The target was the DNA/RNA-binding protein Alba of Methanococcus maripaludis: MDNIVYVGNKGVMNYVLAVITQFNSENAQEVIVKARGKAISRAVDVEEMVTKRFMPEVKIKEINLGTDHIQGEDGKSINVSTIEIILFK

The starting binder was an antibody Fv: VH: EVTLKESGPALVKPTQTLTLTCTFSGFSLSFGVTAVGWIRQPPGKALEWLANIFAADYQEYNPSLKNRLTISKDTSKNQVVLTMTNMDPVDTATYYCARLVGLRIVVWGQGTMVTVSS VL: DIQMTQSPSSLSASVGDRVTITCLASEDLDKDVAWYQQKPGKAPKLLIYAASKLQSGVPSRFSGSGSGTDYTLTISSLQPEDFATYYCQQIFDDPLTFGGGTKVEIK

Modelled complex:
């Protein structure tokens, strides 16, 4: 089962609490924080809040950067930066 | 069984500082996704969120009131304290403390009515 | 701040009626909506969370639906104990905000 939190437009605490729930209530050993575009900064905020404040025992295992090719509002293809932050305890 | 109970003065004069204590039982504010929040309701009016404090000693405040509010906790006493400065008659309301899980309010205290008057 | 516009502000209904209350958000909430019931002189009580999930112990005549900016609480067959004020709340982003309330009264 994938333990993935997709970071979008919600307030940071929504995602922080989702990550904590995966580790504590779902008993996950790893949680993956994913984001693209402008949400990447929020994904890093989510991660820092988890690893530095809420669950100091959780560490960053791996950070993967990439590019998605998506269709924009006008129907043209655009490239969007992506991040995948793998957290583990 | 989760309970929360608000305590503090029923009457406060304008410009004074209000201090409210929430005493809770049936859960711990030491870990996890739980938080204690404060919400107020003026007589006959809608609910207004004031502040949250999380297990990690992280606080959030309603931006419209943030310079007047302080929230703190004493985990050993199962208490959360809200302080609100410079009280005005428009702050007359029932003040509730509440347990939050994942930002939704799962249990409310009974509320305490605070009147701000001359 | 996300504004929650709740309608109607009040309604009168008879026992057995189907009651529908709506909440319009100023932006897309991705179903991060809760509904509360408040009886006179009492603290509110959680009914629905995540727009459509029924809180434990809440009667099945209560249901929630919606997506995007439009959310609805429905009482399928109104009971005497359902006369109360109902509030929606968004938990999508800070500050957490409530609708203005809908008072449901006996006709």
């Amino acid at each position: 089962m994938d333990n993935i939190v997709y970071v979008g437009n919600k307030g940071v605490m929504n995602y922080v609490l989702a990550v904590i729930t995966q580790f504590n209530s779902e008993n996950a050993q790893e949680v993956i924080v994913k984001a693209r575009g402008k949400a990447i900064s929020r994904a890093v905020d989510v991660e820092e809040m988890v690893t530095k404040r809420f669950m100091p025992e959780v560490k960053i295992k791996e950070i993967n950067l990439g590019t998605d090719h998506i269709q924009g509002e006008d129907g043209k293809s655009i490239n969007v930066s992506t991040i995948e932050i793998i957290l583990f305890k | 069984e989760v309970t929360l109970k608000e305590s503090g003065p029923a009457l406060v004069k304008p410009t004074q500082t209000l201090t409210l204590t929430c005493t809770f039982s049936g859960f711990s504010l030491s870990f996890g996704v739980t938080a204690v929040g404060w919400i107020r309701q003026p007589p006959g009016k809608a609910l207004e969120w004031l502040a949250n404090i999380f297990a990690a000693d992280y606080q959030e405040y309603n931006p419209s009131l943030k310079n007047r509010l302080t929230i703190s906790k004493d985990t050993s006493k199962n208490q959360v304290v809200l302080t609100m400065t410079n009280m005005d008659p428009v702050d007359t309301a029932t003040y509730y403390c509440a347990r939050l899980v994942g930002l939704r309010i799962v249990v409310w205290g009974q509320g305490t009515m605070v009147t701000v008057s001359s | 701040d996300i504004q929650m516009t709740q309608s109607p502000s009040s309604l009168s209904a008879s026992v057995g009626d189907r009651v529908t209350i709506t909440c319009l958000a100023s932006e897309d909430l991705d179903k991060d909506v809760a509904w509360y019931q408040q009886k006179p002189g009492k603290a509110p009580k959680l009914l629905i969370y995540a727009a459509s999930k029924l809180q434990s112990g809440v009667p099945s005549r209560f249901s929630g639906s919606g997506s995007g900016t439009d959310y609805t609480l429905t009482i399928s067959s109104l009971q005497p104990e359902d006369f109360a004020t109902y509030y929606c709340q968004q938990i999508f982003d800070d500050p957490l905000t409530f609708g203005g309330g809908t008072k449901v009264e006996i006709k």

The site combined a largely nonpolar helical surface, including Alba M13, L17, I20, M49 and F54 and bordered by N14 and R53, with a loop bearing N9, K10 and G11. In the starting complex, VH V33 of CDR-H1 lay against Alba L17 and I20. VH F54, A56 and Y58 of CDR-H2 together covered Alba M13, L17, M49, R53 and F54, while VH L103 of CDR-H3 met Alba N14 and L17. CDR-L1 and CDR-L3 engaged the loop and Alba N14.

Binder residues carry the prefix VH or VL and are numbered sequentially along each chain. All structures were computer models, and effects on binding were predicted from them rather than measured. Each mutant was made from the running best, initially the starting design, and compared with it.

Grafting VH G32K and VH A56M onto the running best left its predicted grip on the target about the same. The glycine had only grazed Alba I20 and N24, whereas the lysine lay against Alba I20 and F54, hydrogen-bonded to the latter's backbone and formed a salt bridge with Alba E57. The methionine added a backbone hydrogen bond to Alba R53 but lost the alanine's contact with Alba F54. The new contacts brought no net benefit, and neither edit was kept.

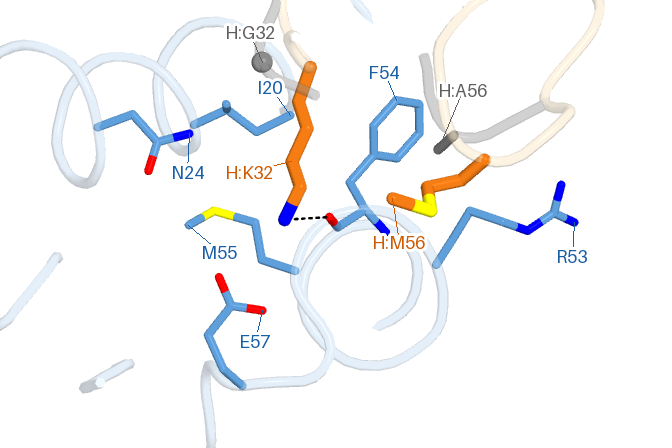
VH G32K and A56M near Alba I20, R53, F54 and E57, with old side chains gray, new ones orange and target residues blue. The close-ups each come from a single predicted structure, whose polar contacts are dashed; some don't hold up in repeat predictions, and the text doesn't count them.

For the mutant carrying VH F54M and VL D93A, predicted binding fell far below the running best. The phenylalanine had rested on Alba M13, L17 and F54, while the CDR-L3 aspartate had scarcely reached Alba G11. The mutant could not be placed reliably on the target. Loss of the ring seemed the likelier cause, though the edits were not separated.

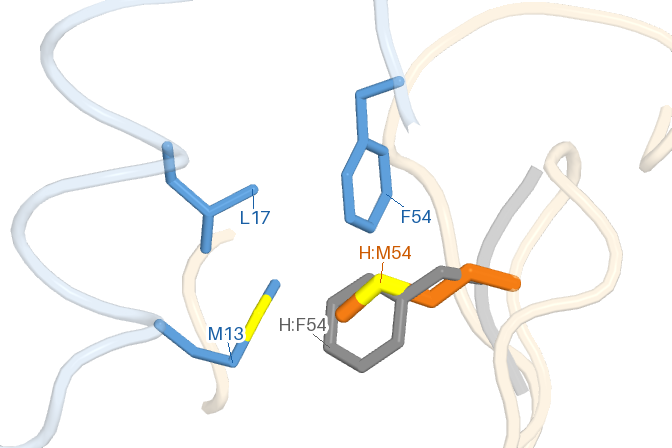
VH F54M beside Alba M13, L17 and F54.

After VH A56I and VH E60Q, the computed affinity was lower. Isoleucine kept the contacts with Alba R53 and F54, and glutamine, like glutamate before it, only brushed Alba M13. Nearby, VH Y58 lost Alba F54, although VH V33 gained it. A branched side chain may have crowded CDR-H2, but neither edit could be blamed alone.

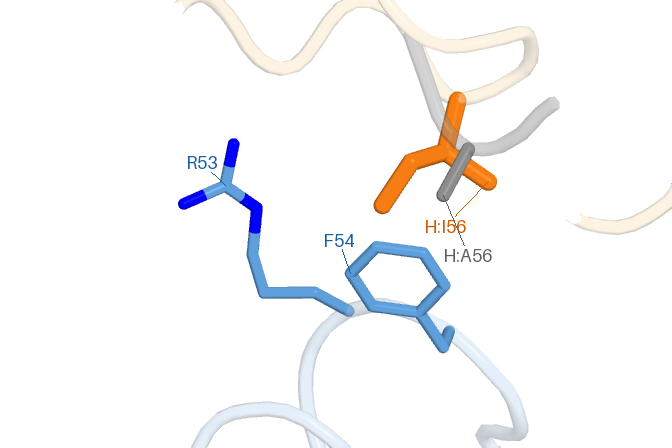
VH A56I beside Alba R53 and F54.

Introducing VH F54V by itself greatly loosened the predicted grip. Again no dependable bound arrangement emerged, and this time a single position was responsible. Valine is hydrophobic but short, and probably could not span Alba M13, L17 and F54 as a broad aromatic ring did.

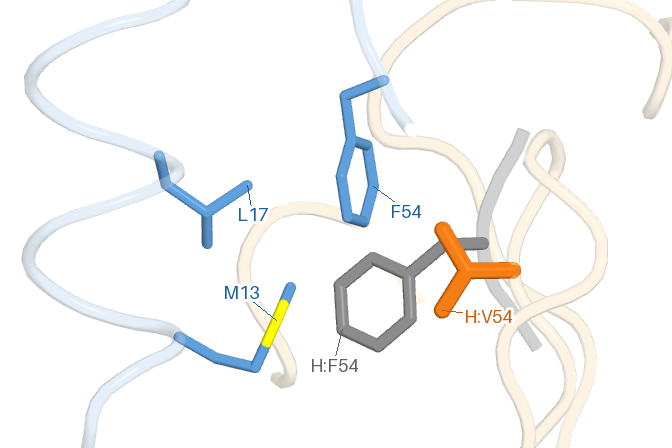
VH F54V beside Alba M13, L17 and F54.

Binding was next modelled for VH G32L with VH F54W, and the result was a gain. Leucine turned the glycine's glancing approach to Alba I20 into proper packing, and tryptophan presented a larger ring to the same Alba M13, L17 and F54. Both plausibly buried more nonpolar surface, although their shares were unresolved. This mutant became the running best.

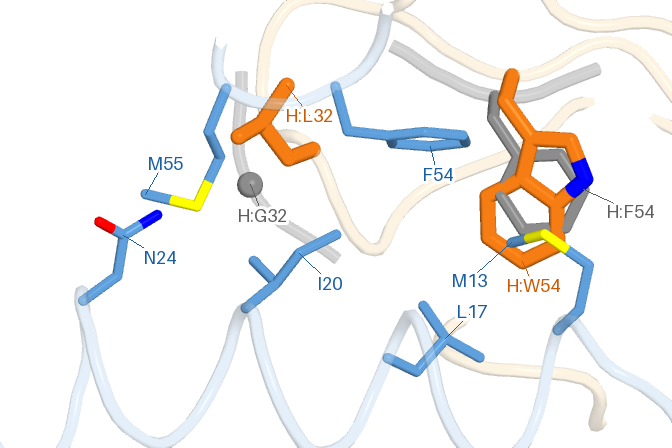
VH G32L and F54W with Alba M13, L17, I20 and F54.

After VH A56F, the predicted affinity was far lower. Alanine had fitted against Alba R53 and F54, yet the larger phenylalanine hardly touched either. VH W54 also lost Alba F54, and VH D57 lost a backbone hydrogen bond to Alba R53. The ring apparently lacked room and disturbed its neighbours.

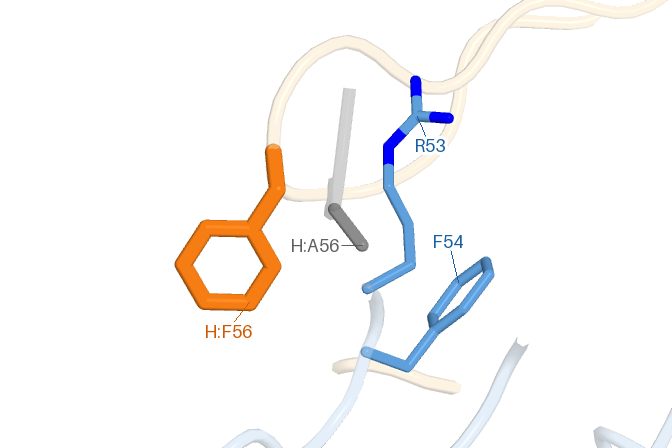
VH A56F beside Alba R53 and F54.

Grafting VH A56M onto the running best weakened its modelled hold. Methionine lay against Alba R53 and made a backbone hydrogen bond to it, but gave up Alba F54, while VH Y58 parted from Alba R53. Even a flexible side chain seemed too bulky here.

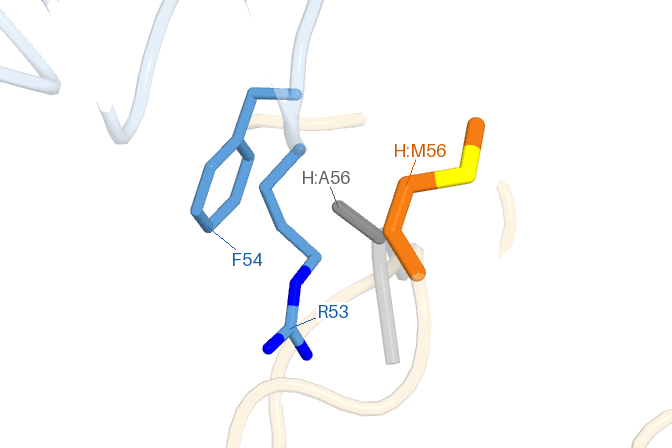
VH A56M beside Alba R53 and F54.

For VH W54F combined with VH A56F, the prediction was a large loss of binding. The restored VH F54 reached Alba M13 and F54 but missed L17. VH F56 did settle against Alba R53 and F54, but Alba R53 lost both its hydrogen bond with VH D57 and its contact with VH Y58. Shrinking one ring evidently did not make room for the other.

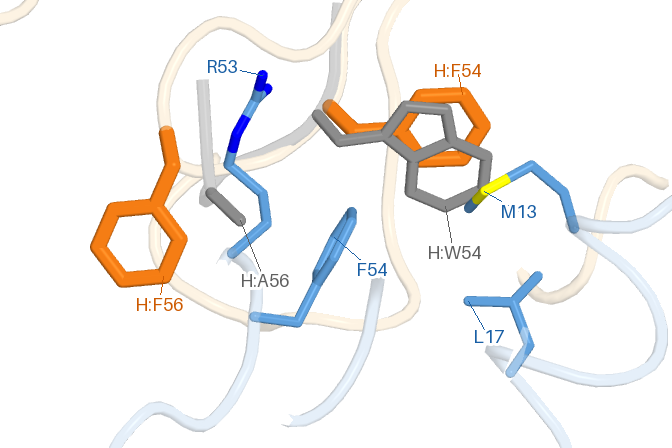
VH W54F and A56F with Alba M13, L17, R53 and F54.

After VL D32S, the expected affinity was essentially the same. In CDR-L1, a salt bridge to Alba K10 gave way to a hydrogen bond with that lysine. A neutral polar partner appeared sufficient, perhaps because VL D30 still supplied a negative charge. The edit was not retained.

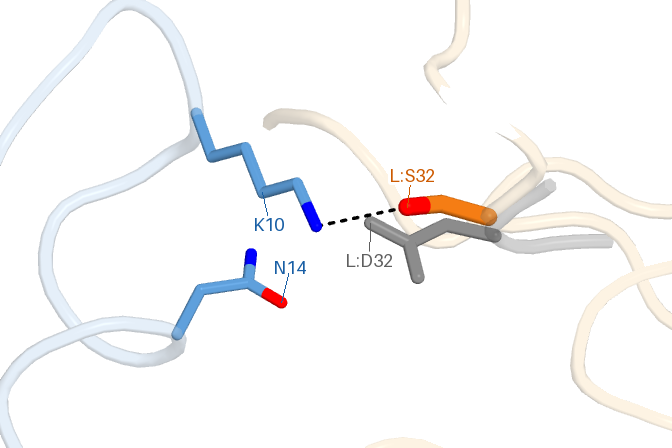
VL D32S near Alba K10 and N14.

Placing VL D30E in the running best left its predicted grip about unchanged. The longer glutamate still lay against Alba K10 but no longer formed the salt bridge. Exposed ion pairs often contribute little because water competes for both charges, which may have applied here. The aspartate stayed.

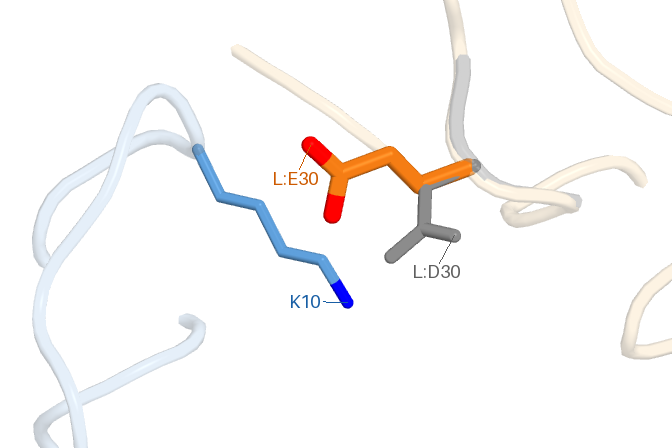
VL D30E beside Alba K10.

Binding computed for VH W54F with VH Y58F showed a slight loss. The smaller ring at VH 54 kept Alba M13, L17 and F54. Without its hydroxyl, the ring at VH 58 kept Alba M13, M49 and F54 but lost R53. Retaining aromatic character probably limited the cost, which could have come from either edit.

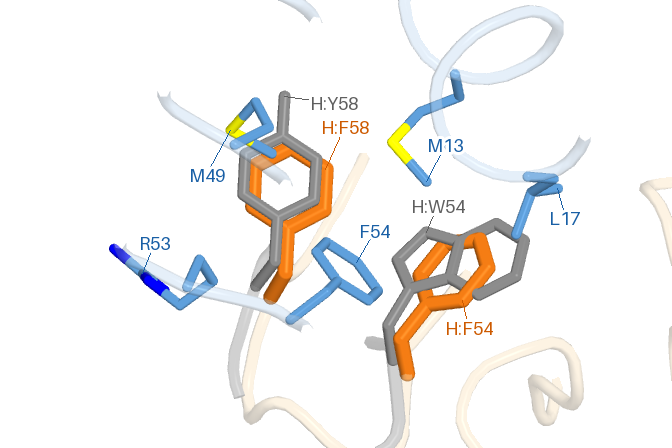
VH W54F and Y58F with Alba M13, L17, M49, R53 and F54.

After VH A56G and VL F92E, the predicted affinity was slightly lower. Glycine only skimmed Alba R53 and F54, and VH Y58 lost Alba R53. In CDR-L3, glutamate gave up the phenylalanine's contact with Alba N9 but preserved packing against Alba K10 and the backbone hydrogen bonds to Alba G11 and N14. Either loss of packing might have explained the decline.

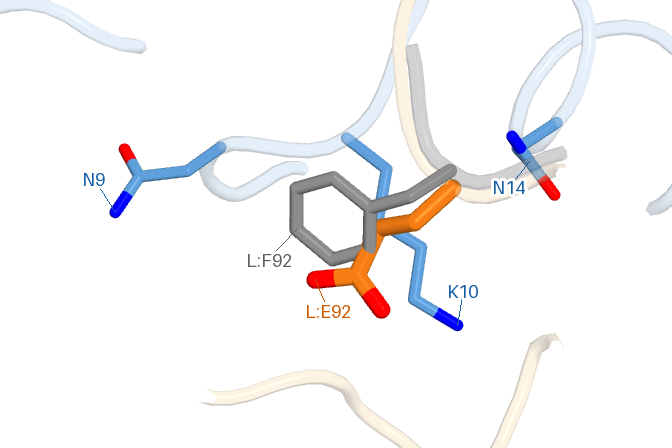
VL F92E, one of the paired edits, near Alba N9, K10 and N14.

Grafting VL F92E alone onto the running best made no clear difference to its modelled grip, and it was not kept. Contact with Alba N9 again disappeared while the backbone hydrogen bonds survived. Recognition here seemed to rest on the main chain, which pointed to the glycine as the source of the preceding loss.

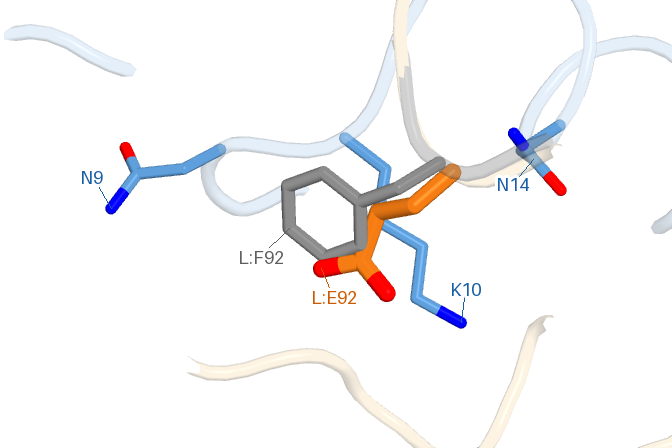
VL F92E near Alba N9, K10 and N14.

Binding was then examined for VH A56G alone, and the prediction was a loss. Removing the methyl group left only marginal contact with Alba R53 and F54. In this background, alanine appeared to fill a small space that glycine left vacant and larger residues overfilled.

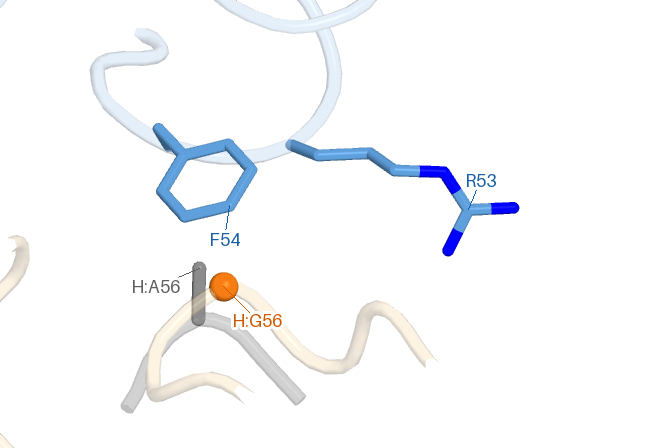
VH A56G beside Alba R53 and F54.

After VL D32H and VL F92S, the computed affinity was about the same. Histidine exchanged the salt bridge for packing against Alba K10 and a hydrogen bond to Alba N14. Serine shed the ring's contacts with Alba N9 and K10, yet the backbone bonds to Alba G11 and N14 persisted. Both positions again looked tolerant, and neither edit was carried forward.

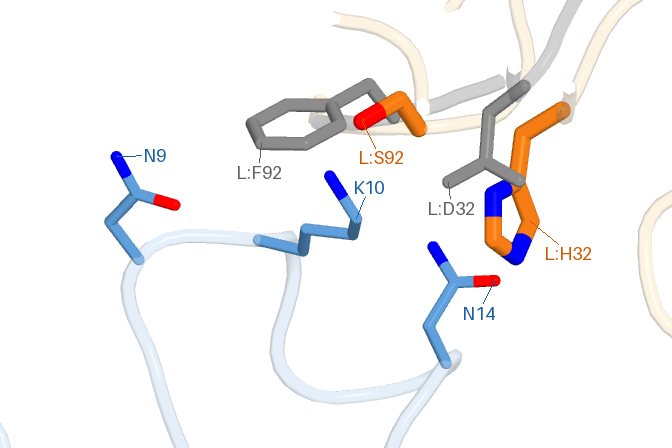
VL D32H and F92S near Alba N9, K10 and N14.

Adding VH V33I slightly improved the predicted grip. Isoleucine touched Alba L17 and I20 just as valine had, and its extra carbon may have filled that nonpolar patch a little more closely. This mutant became the running best.

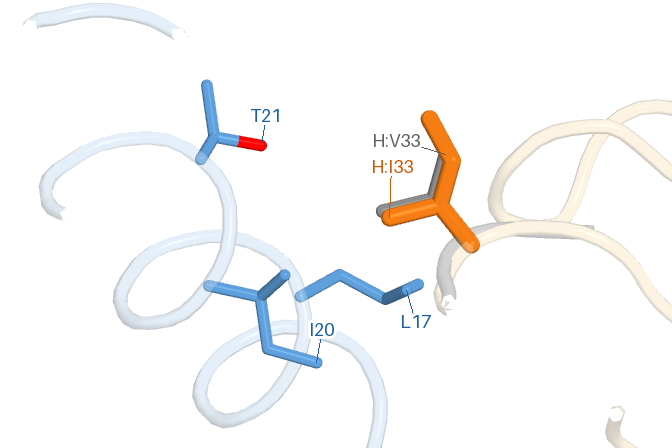
VH V33I beside Alba L17, I20 and T21.

For VH L32S with VH W54F, modelled binding fell short of the running best. Serine kept Alba I20 but lost the leucine's reach to Alba F54, while phenylalanine retained the tryptophan's partners. The hydrogen bond from VH D57 to Alba R53 also vanished, as did contact between VH L103 and Alba N14. The result was consistent with a preference for nonpolar bulk across this pair of positions.

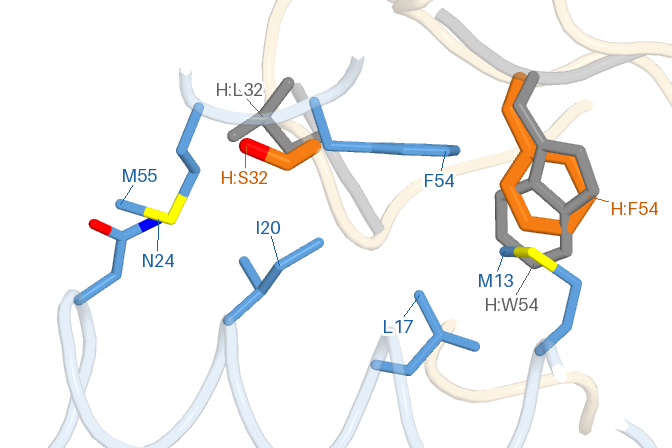
VH L32S and W54F with Alba M13, L17, I20, F54 and M55.

After VH A56G and VL L96Y, the predicted affinity was higher, and both edits were kept. Glycine again made only faint contact with Alba R53 and F54. In CDR-L3, tyrosine just reached Alba M13, where leucine had made no lasting contact with the target. These slight contacts did not explain the gain. The earlier cost of glycine suggested a role for the tyrosine or the combination, but VL L96Y was never tried alone, and the background now included VH I33.

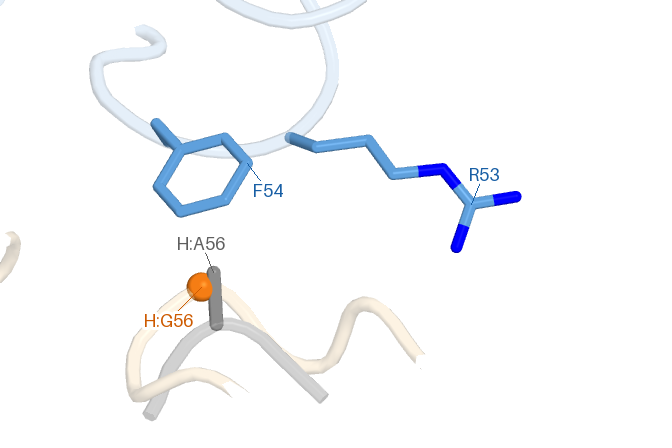
VH A56G, one of the paired edits, beside Alba R53 and F54.

That mutant was the best design overall, carrying VH G32L, V33I, F54W and A56G together with VL L96Y: VH: EVTLKESGPALVKPTQTLTLTCTFSGFSLSFLITAVGWIRQPPGKALEWLANIWAGDYQEYNPSLKNRLTISKDTSKNQVVLTMTNMDPVDTATYYCARLVGLRIVVWGQGTMVTVSS VL: DIQMTQSPSSLSASVGDRVTITCLASEDLDKDVAWYQQKPGKAPKLLIYAASKLQSGVPSRFSGSGSGTDYTLTISSLQPEDFATYYCQQIFDDPYTFGGGTKVEIK

It was predicted to bind far better than the starting design, and its interface was modelled with confidence.

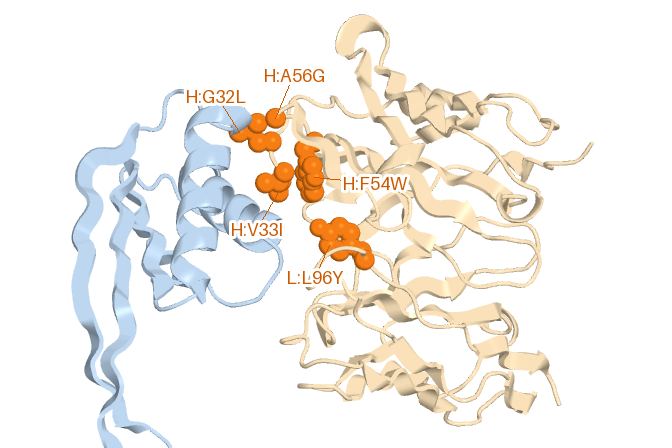
The final complex, with Alba pale blue, the Fv pale orange and side chains that differ from the start as orange spheres.

The predictions favoured a binder that covered Alba's nonpolar helical surface with substantial hydrophobic side chains. The clearest need was an aromatic ring at VH 54, over Alba M13, L17 and F54, where valine fared very poorly, as did a double mutant bearing methionine. The preferred arrangement paired tryptophan there with leucine at VH 32, against Alba I20, F54 and M55. Isoleucine at VH 33 had a small advantage over Alba L17 and I20, and tyrosine remained at VH 58 over Alba M13, M49 and F54. Bulk was to be avoided at VH 56, beside Alba R53 and F54, where the models favoured alanine, or glycine when accompanied by VL Y96.

Around Alba's loop, the favoured design retained backbone hydrogen bonds from VL 91 and 92 to Alba N14 and from VL 92 to Alba G11, with polar partners near Alba K10. The side chains tried at VL 30, 32 and 92 were largely interchangeable, and neither salt bridge to the lysine appeared individually essential to predicted binding.